A phenylalanine, set in a helix just beyond a lysine-proline-phenylalanine-glycine loop, marked the binding site on the target, a response regulatory domain-containing protein from Pseudomonadota. A neighbouring helix, with its flanking loops, supplied the rest of the site. A minibinder of 76 residues was varied against this surface, with each change made to the current lead, the best design up to that point. Every structure and every effect on binding described here was computed, and none was measured.

The target sequence was: MYKYTLLYIEDNQANLELVQALLERRDDVSLLSAADGNQGLRLARAHGPDVILLDINLPDMNGMDLMRTLRADPATVHIPVMALSSNAFPRQIEKGSEAGFSRYMTKPFGFAEFTDALDALLRQAAQHRAATPAPGGALS

The starting binder was: MTPEEYEAEIERLEGLADLAAFEIQDLAALPSPSAATRARIRFLVRVFFFFARPAHRAERRLARVRRGEPPWNPND

Modelled complex:
């Protein structure tokens, strides 16, 4: 069974298919997807994913507002979030870091950039698990 | 094959898969994609796997070689 759950918040089917393809080689990540910000917030609260991949361009809300909402809720405040954007000007990266995004990745991205970024996010999630022991003690 | 040769093969194959991935992302940025565009995206996903799956097999072989094991495994 998978060790981590990734919630991918993305309205575009083609981008979802690409991320599914990039994840095919991994046996440690289960993918959960949301087509807009409101669904993403619902799934984050209901499923407690280990990491979130968030497309900034959502049909129903500003990605920064979504991030603010995640950080205001104790159920989701700890979840590492990576932002995806077509625009990675330094000012936007600085604003993303101030909003609490763990990483910022620009489109287009490929294997190496995606894999490295996801592994960094998963390491952050693993560190949280180690600092917050569960009764069952499962290894990640 | 040496670890260095596996690394070069993986990089080459992933670079080819990345070309498909980049085009998928470019097409995904278009507003209101046509049926033809969606079909091309589905084709590009197949092209992506054509290169990505051999790259992954090479990664698994490299990992075995680094552990001092034979590179071939029938369960790959």

The binder presented two helices. The first lay against target Leu18, the loop from Pro108 to Gly110, and the distinctive Phe111, and it reached as far as Asn12. The second followed the target helix from Ala14 to Glu24 and met Arg25 just beyond it.

The first design changed binder Ala21, which rested against target Leu18 from the first helix, to Met. This was predicted to be harmful. Methionine reached target Leu18, Leu22, Phe109, Gly110 and Phe111, and binder His56 gained a hydrogen bond to the backbone of target Arg25. However, binder Ile24 left target Ala14, and the backbone of binder Ala52 lost its hydrogen bond to Arg25. The longer side chain may have wedged the surfaces into a poorer fit.

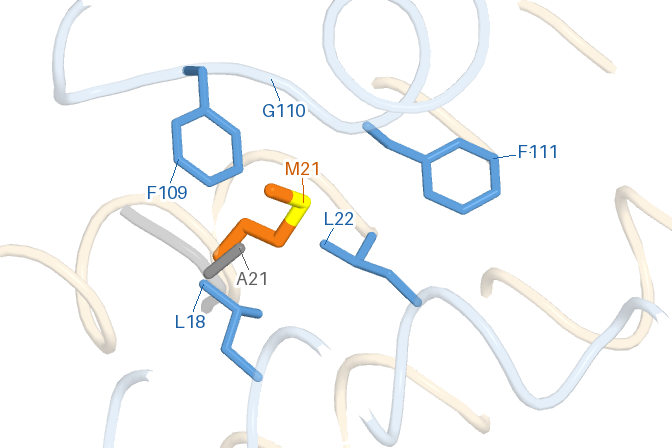
Binder Ala21 to Met beside target Leu18, Leu22, Phe109, Gly110 and Phe111, with the old side chain in gray, the new one in orange and target residues in blue. Each close-up shows one of several predicted models, with close polar atoms joined by dashes; a bond that most other predictions lack is treated as absent in the text.

Binder Ala28, in the same helix, was hydrogen bonded through its backbone to target Asn12. Changing Ala28 to Met was predicted to be severely damaging. The complex could not be modelled reliably, so no new contacts could be assigned. A backbone hydrogen bond requires a close approach, which a long side chain may have obstructed.

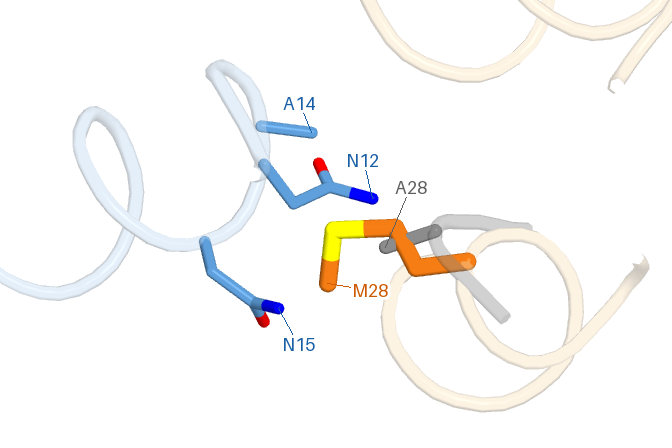
Binder Ala28 to Met, with target Asn12, Ala14 and Asn15.

In the second helix, binder Ala52 used its backbone to hydrogen bond with target Arg25. The design carrying Ala52 to Leu underperformed in silico. Leucine met target Phe111, as did binder His56, but the hydrogen bond disappeared, binder Glu14 lost its salt bridge to Arg25, and binder Phe48 lost touch with Phe111. The branched side chain perhaps reached the ring only by unsettling its neighbours.

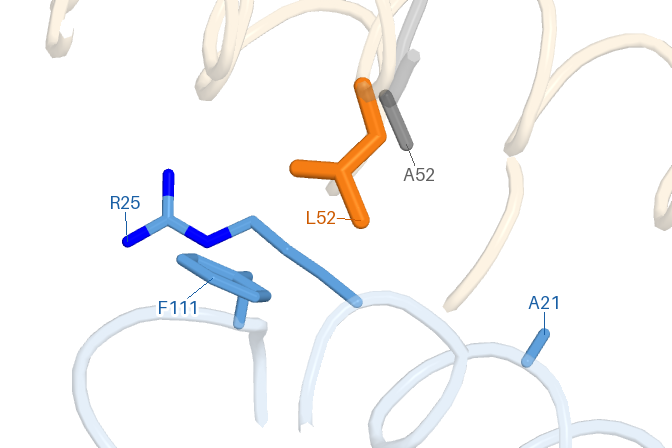
Binder Ala52 to Leu, with target Ala21, Arg25 and Phe111.

Ala52 to Val placed a shorter side chain at the same position beside target Arg25, and was also predicted to be harmful. Valine exchanged the backbone hydrogen bond for contact with target Phe111, leaving other contacts intact. It branches close to the backbone and is a poor helix former, either of which could have outweighed the added hydrophobic contact.

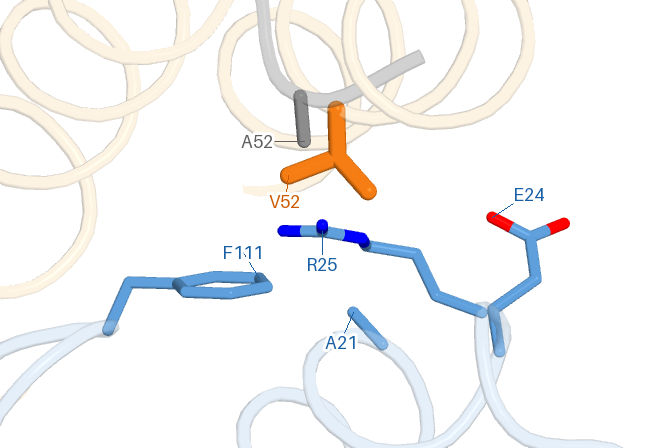
Binder Ala52 to Val, with target Ala21, Glu24, Arg25 and Phe111.

One helical turn away, binder Phe48 lay against target Ala21, Leu22 and Phe111. With Phe48 to Tyr, the design underperformed by a wide margin in silico. Tyrosine retained only Phe111, while binder Ile24 and Ala52 lost their respective contacts with target Ala14 and Arg25. This hydrophobic patch probably offered neither room nor a partner for a hydroxyl group, forcing the binder to shift.

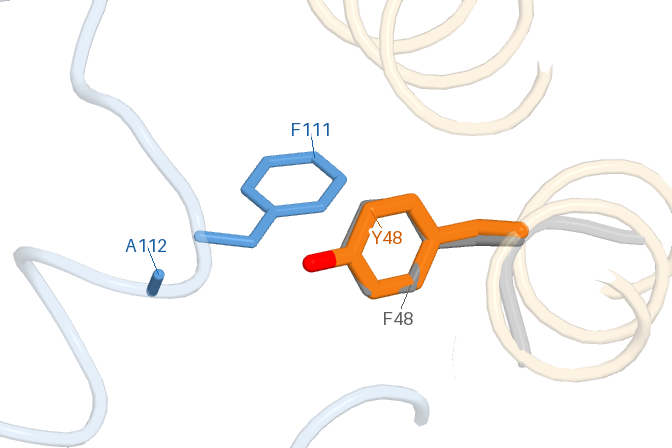
Binder Phe48 to Tyr, with target Phe111 and Ala112 and the old binder superimposed on the new pose.

The next design changed binder Arg53, which formed a salt bridge from the second helix to target Glu24, to Glu. The reversal of charge was predicted to be damaging. Glu53 made no lasting contact with the target, and the hydrogen bond from binder Ala52 to target Arg25 gave way to one between binder His56 and the Arg25 backbone. The likely cost was the replacement of an attractive pair with two negative charges.

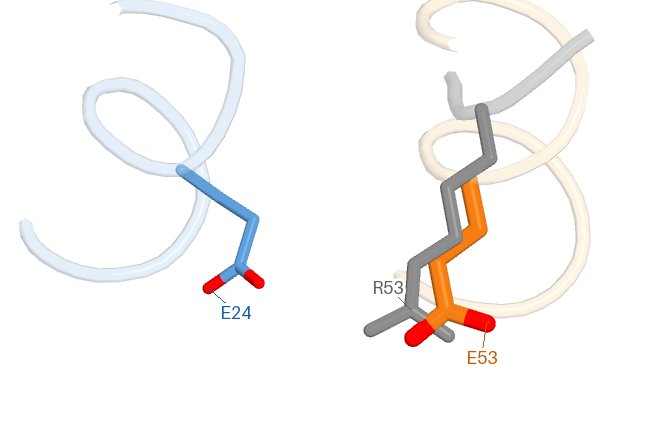
Binder Arg53 to Glu, with target Glu24.

Binder Phe22, in the first helix, covered target Pro108, Phe109 and Gly110. Phe22 to Tyr was predicted to be harmless, although it offered no gain and was not retained. Tyrosine covered the same stretch of loop. Its hydroxyl presumably had access to solvent here, so the same substitution could have quite different consequences at positions 22 and 48.

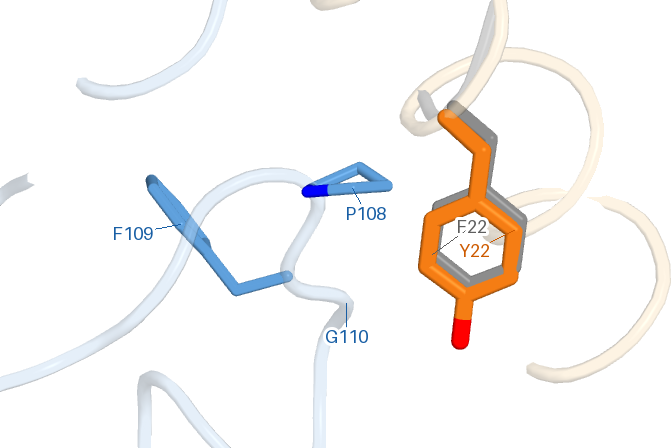
Binder Phe22 to Tyr, with target Pro108, Phe109 and Gly110.

Binder His56 leaned on target Arg25 from the second helix. When His56 was changed to Glu, the prediction was strongly harmful. Glutamate still touched the arginine but formed no salt bridge, and binder Ala52 lost its hydrogen bond to that residue. The histidine ring may have suited the arginine better than another acid near binder Glu14 and Glu59, although the contacts did not account for so large an effect.

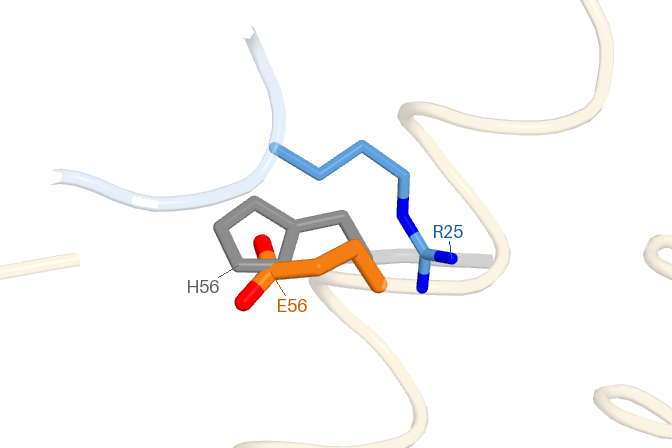
Binder His56 to Glu, with target Arg25.

Ala52 to Met again altered the binder residue whose backbone bonded to target Arg25. This design outperformed the starting binder in silico and became the current lead. Methionine and binder His56 both touched target Phe111, whereas binder Phe48 no longer did. The hydrogen bond was lost, as were the salt bridges from binder Glu14 and Glu59 to Arg25, and binder Arg60 came near that like charge. Such contacts resembled those of the leucine design and did not explain the gain. Possibly the flexible, unbranched methionine fitted against Phe111 with less strain than leucine or valine.

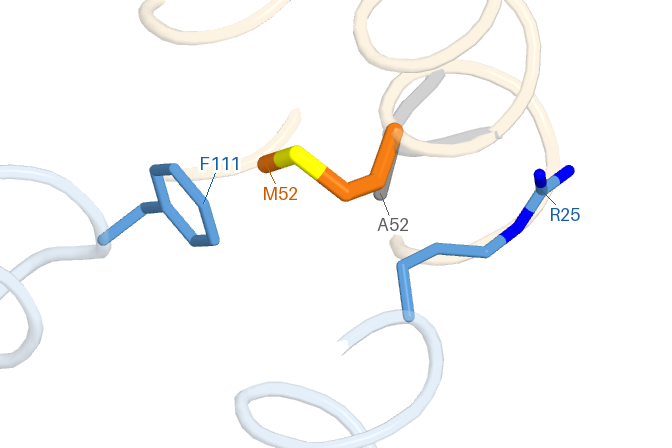
Binder Ala52 to Met, with target Arg25 and Phe111.

In this lead, binder Glu14 lay against target Phe111 from the first helix. Shortening Glu14 to Asp was predicted to be harmful. Aspartate and binder Glu59 both formed salt bridges with target Arg25, binder Met52 touched that arginine, and binder Arg60 moved away from it. Yet both position 14 and binder His56 lost contact with Phe111. Reduced cover of the ring, together with the weaker helix preference of aspartate, may have outweighed the better charge pairing.

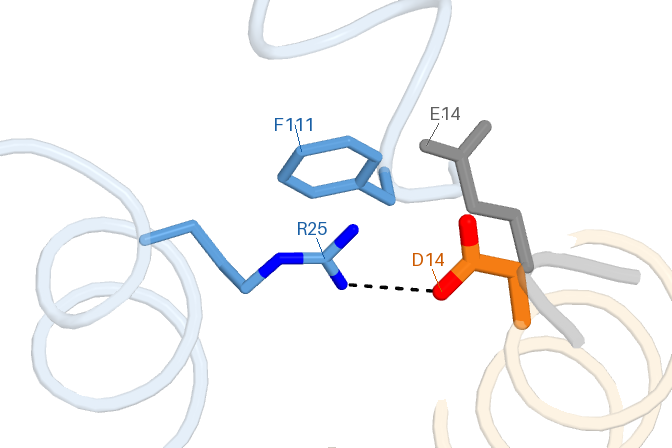
Binder Glu14 to Asp, with target Arg25 and Phe111.

Ala28 to Gln introduced a polar side chain where the binder backbone met target Asn12. It underperformed heavily in silico. Glutamine touched Asn12 and hydrogen bonded to it and to target Asn15. Binder Glu14 regained target Arg25, and binder Ala17 and Phe48 reached target Phe111. Along the second helix, however, binder Ile41, Phe48 and Phe49 parted from target Ala14, Leu22 and Glu24, respectively. Accommodating the larger residue seemed to have tilted the binder away from the target helix.

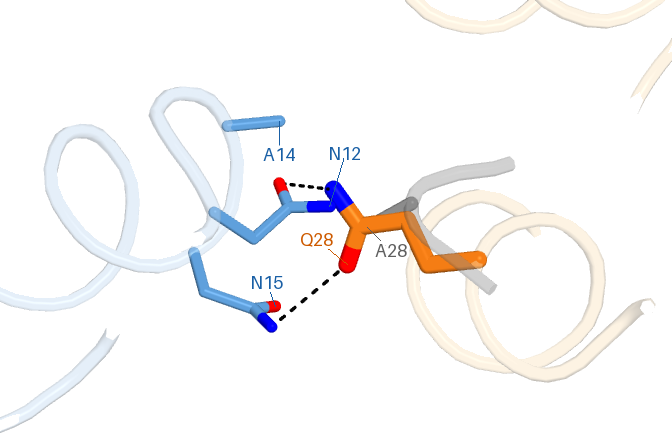
Binder Ala28 to Gln, with target Asn12, Ala14 and Asn15.

A further design changed the same binder residue, Ala28, still bonded to target Asn12 in the current lead, to Leu. The change was predicted to be highly damaging, and no dependable binding arrangement emerged. Since flexible, polar and branched replacements had all fared badly, size was the most plausible constraint at this position.

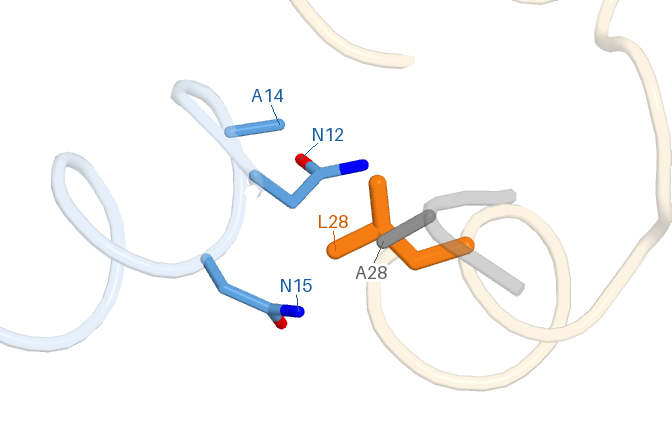
Binder Ala28 to Leu, with target Asn12, Ala14 and Asn15.

Binder Phe48, which now touched target Ala21 and Leu22, was next changed to Met. This design greatly underperformed the current lead in silico. Methionine kept both partners and added target Leu18, but binder Ala21 lost Leu18, binder His56 lost target Phe111, and binder Arg60 withdrew from target Arg25. Taken with the tyrosine result, this suggested that the patch required the shape of a rigid, wholly nonpolar ring.

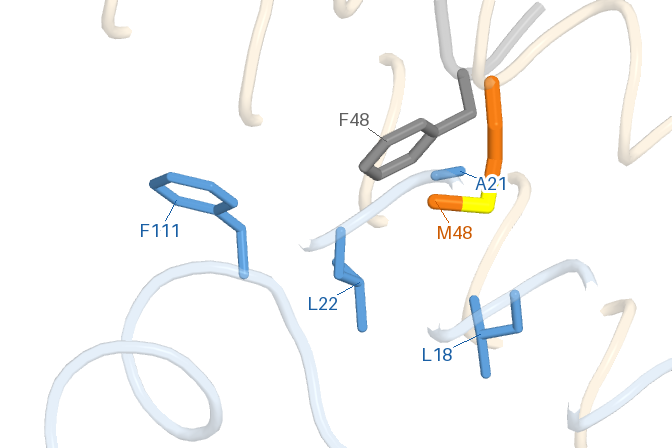
Binder Phe48 to Met, with target Leu18, Ala21, Leu22 and Phe111.

Binder Val45, in the second helix, only grazed target Glu17. Val45 to Phe was predicted to be advantageous, and this design, which also carried Met52, became the current lead. The ring spread across target Glu17, Leu18 and Ala21, probably filling space that valine had left empty. Binder Glu14 and Glu59 recovered their salt bridges to target Arg25, and binder Arg60 moved clear of it, which may also have contributed. Binder Ile24 and His56 gave up their respective contacts with target Leu18 and Phe111.

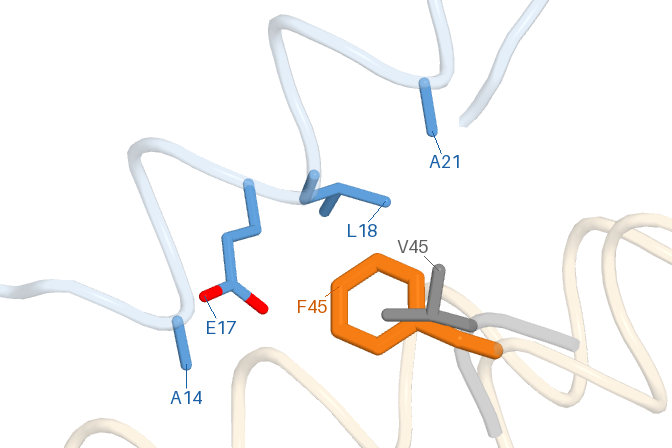
Binder Val45 to Phe, with target Ala14, Glu17, Leu18 and Ala21.

Binder Ala35 lay early in the second helix and had no persistent contact with the target. Ala35 to Arg was predicted to be tolerated, without benefit, and the current lead stood. Arginine likewise found no partner, presumably because its charge remained in solvent.

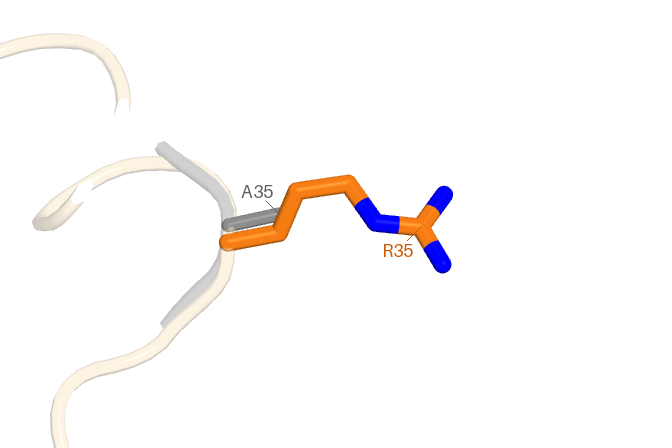
Binder Ala35 to Arg, with no target residue near enough to be drawn.

Binder Asp18, in the first helix, touched target Gly110 and hydrogen bonded to the backbone of Phe111. The design with Asp18 to Asn performed about as well as the current lead in silico and did not replace it. Asparagine preserved both interactions, suggesting that a short hydrogen-bonding side chain mattered more here than a negative charge.

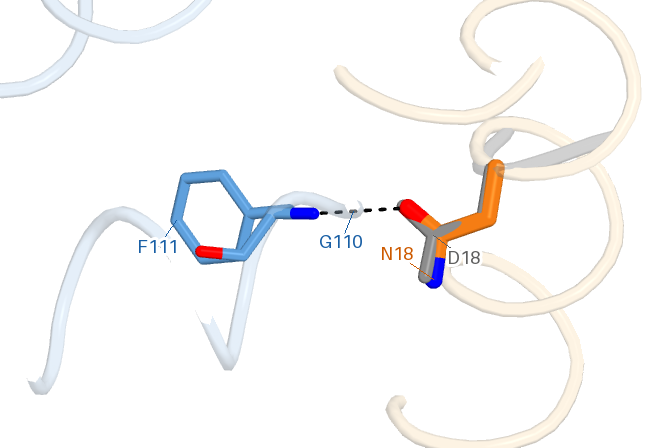
Binder Asp18 to Asn, with target Gly110 and Phe111.

Binder Phe45, lying across target Glu17, Leu18 and Ala21, was then changed to Arg. This was predicted to be harmful. Despite its complementary charge, arginine only brushed Glu17 and made no contact with Leu18 or Ala21. As with valine, the hydrophobic surface was left uncovered by this residue, which probably explained the loss.

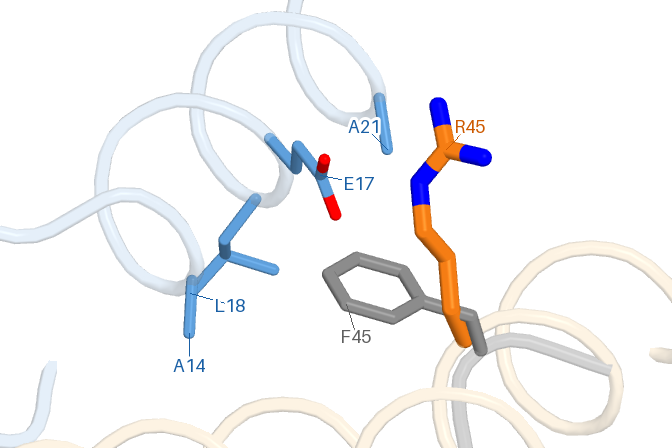
Binder Phe45 to Arg, with target Ala14, Glu17, Leu18 and Ala21.

Binder Asn73 sat in a loop near the end of the chain and made no stable contact with the target. Asn73 to Asp was predicted to be harmless but no improvement, so it was not carried forward. Aspartate also stayed clear of the target, where its added charge would be expected to matter little.

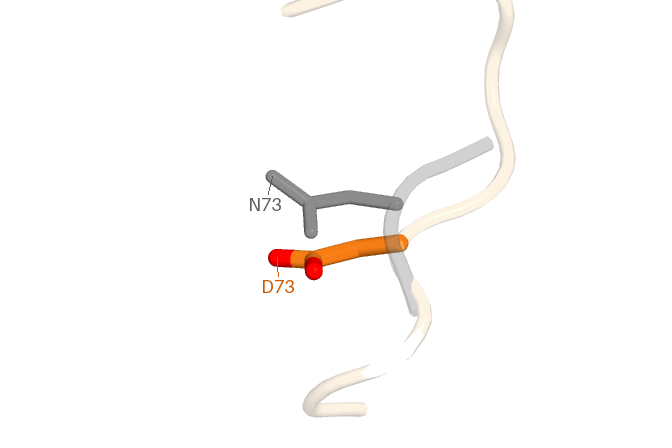
Binder Asn73 to Asp, with no target residue near enough to be drawn.

The best design overall combined Ala52 to Met with Val45 to Phe. It far outperformed the starting binder in silico, and its interface was predicted with confidence. In this model, binder Met52 lay against both Arg25 and Phe111 of the target.

Its sequence was: MTPEEYEAEIERLEGLADLAAFEIQDLAALPSPSAATRARIRFLFRVFFFFMRPAHRAERRLARVRRGEPPWNPND

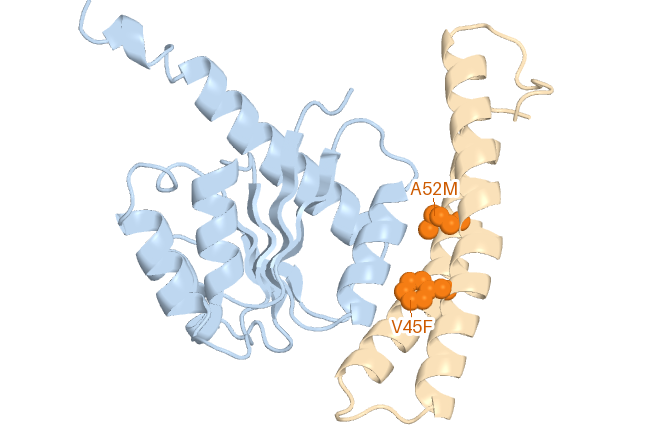
The whole final complex, with the target in pale blue, the binder in pale orange and the side chains that differ from the start as orange spheres.

Taken together, the predictions favored a closely fitted hydrophobic surface over target Leu18, Ala21, Leu22 and Phe111. On the binder, this meant phenylalanine at positions 45 and 48, unbranched methionine at 52, and either phenylalanine or tyrosine at 22 against the target loop. Alanine was preferred at binder position 21 and, most strongly, at 28, where the backbone approached target Asn12. Among the polar binder positions, the models favored arginine at 53 opposite target Glu24, histidine at 56 against target Arg25, and glutamate at 14, long enough to touch Phe111 while pairing with Arg25. Either aspartate or asparagine served at 18 to bond with the Phe111 backbone. Binder Gln25, Ile41, Phe49 and Glu59 also contributed contacts but were not varied, while positions 35 and 73 accepted added charge with little effect.

The predictions argued against bulk at binder positions 21 and 28, leucine or valine at 52, a hydroxyl or a flexible chain at 48, arginine at 45, a shorter acid at 14, and glutamate at 53 or 56. New contacts alone were a poor guide, because several changes that created them also disturbed the fit elsewhere and were predicted to weaken binding.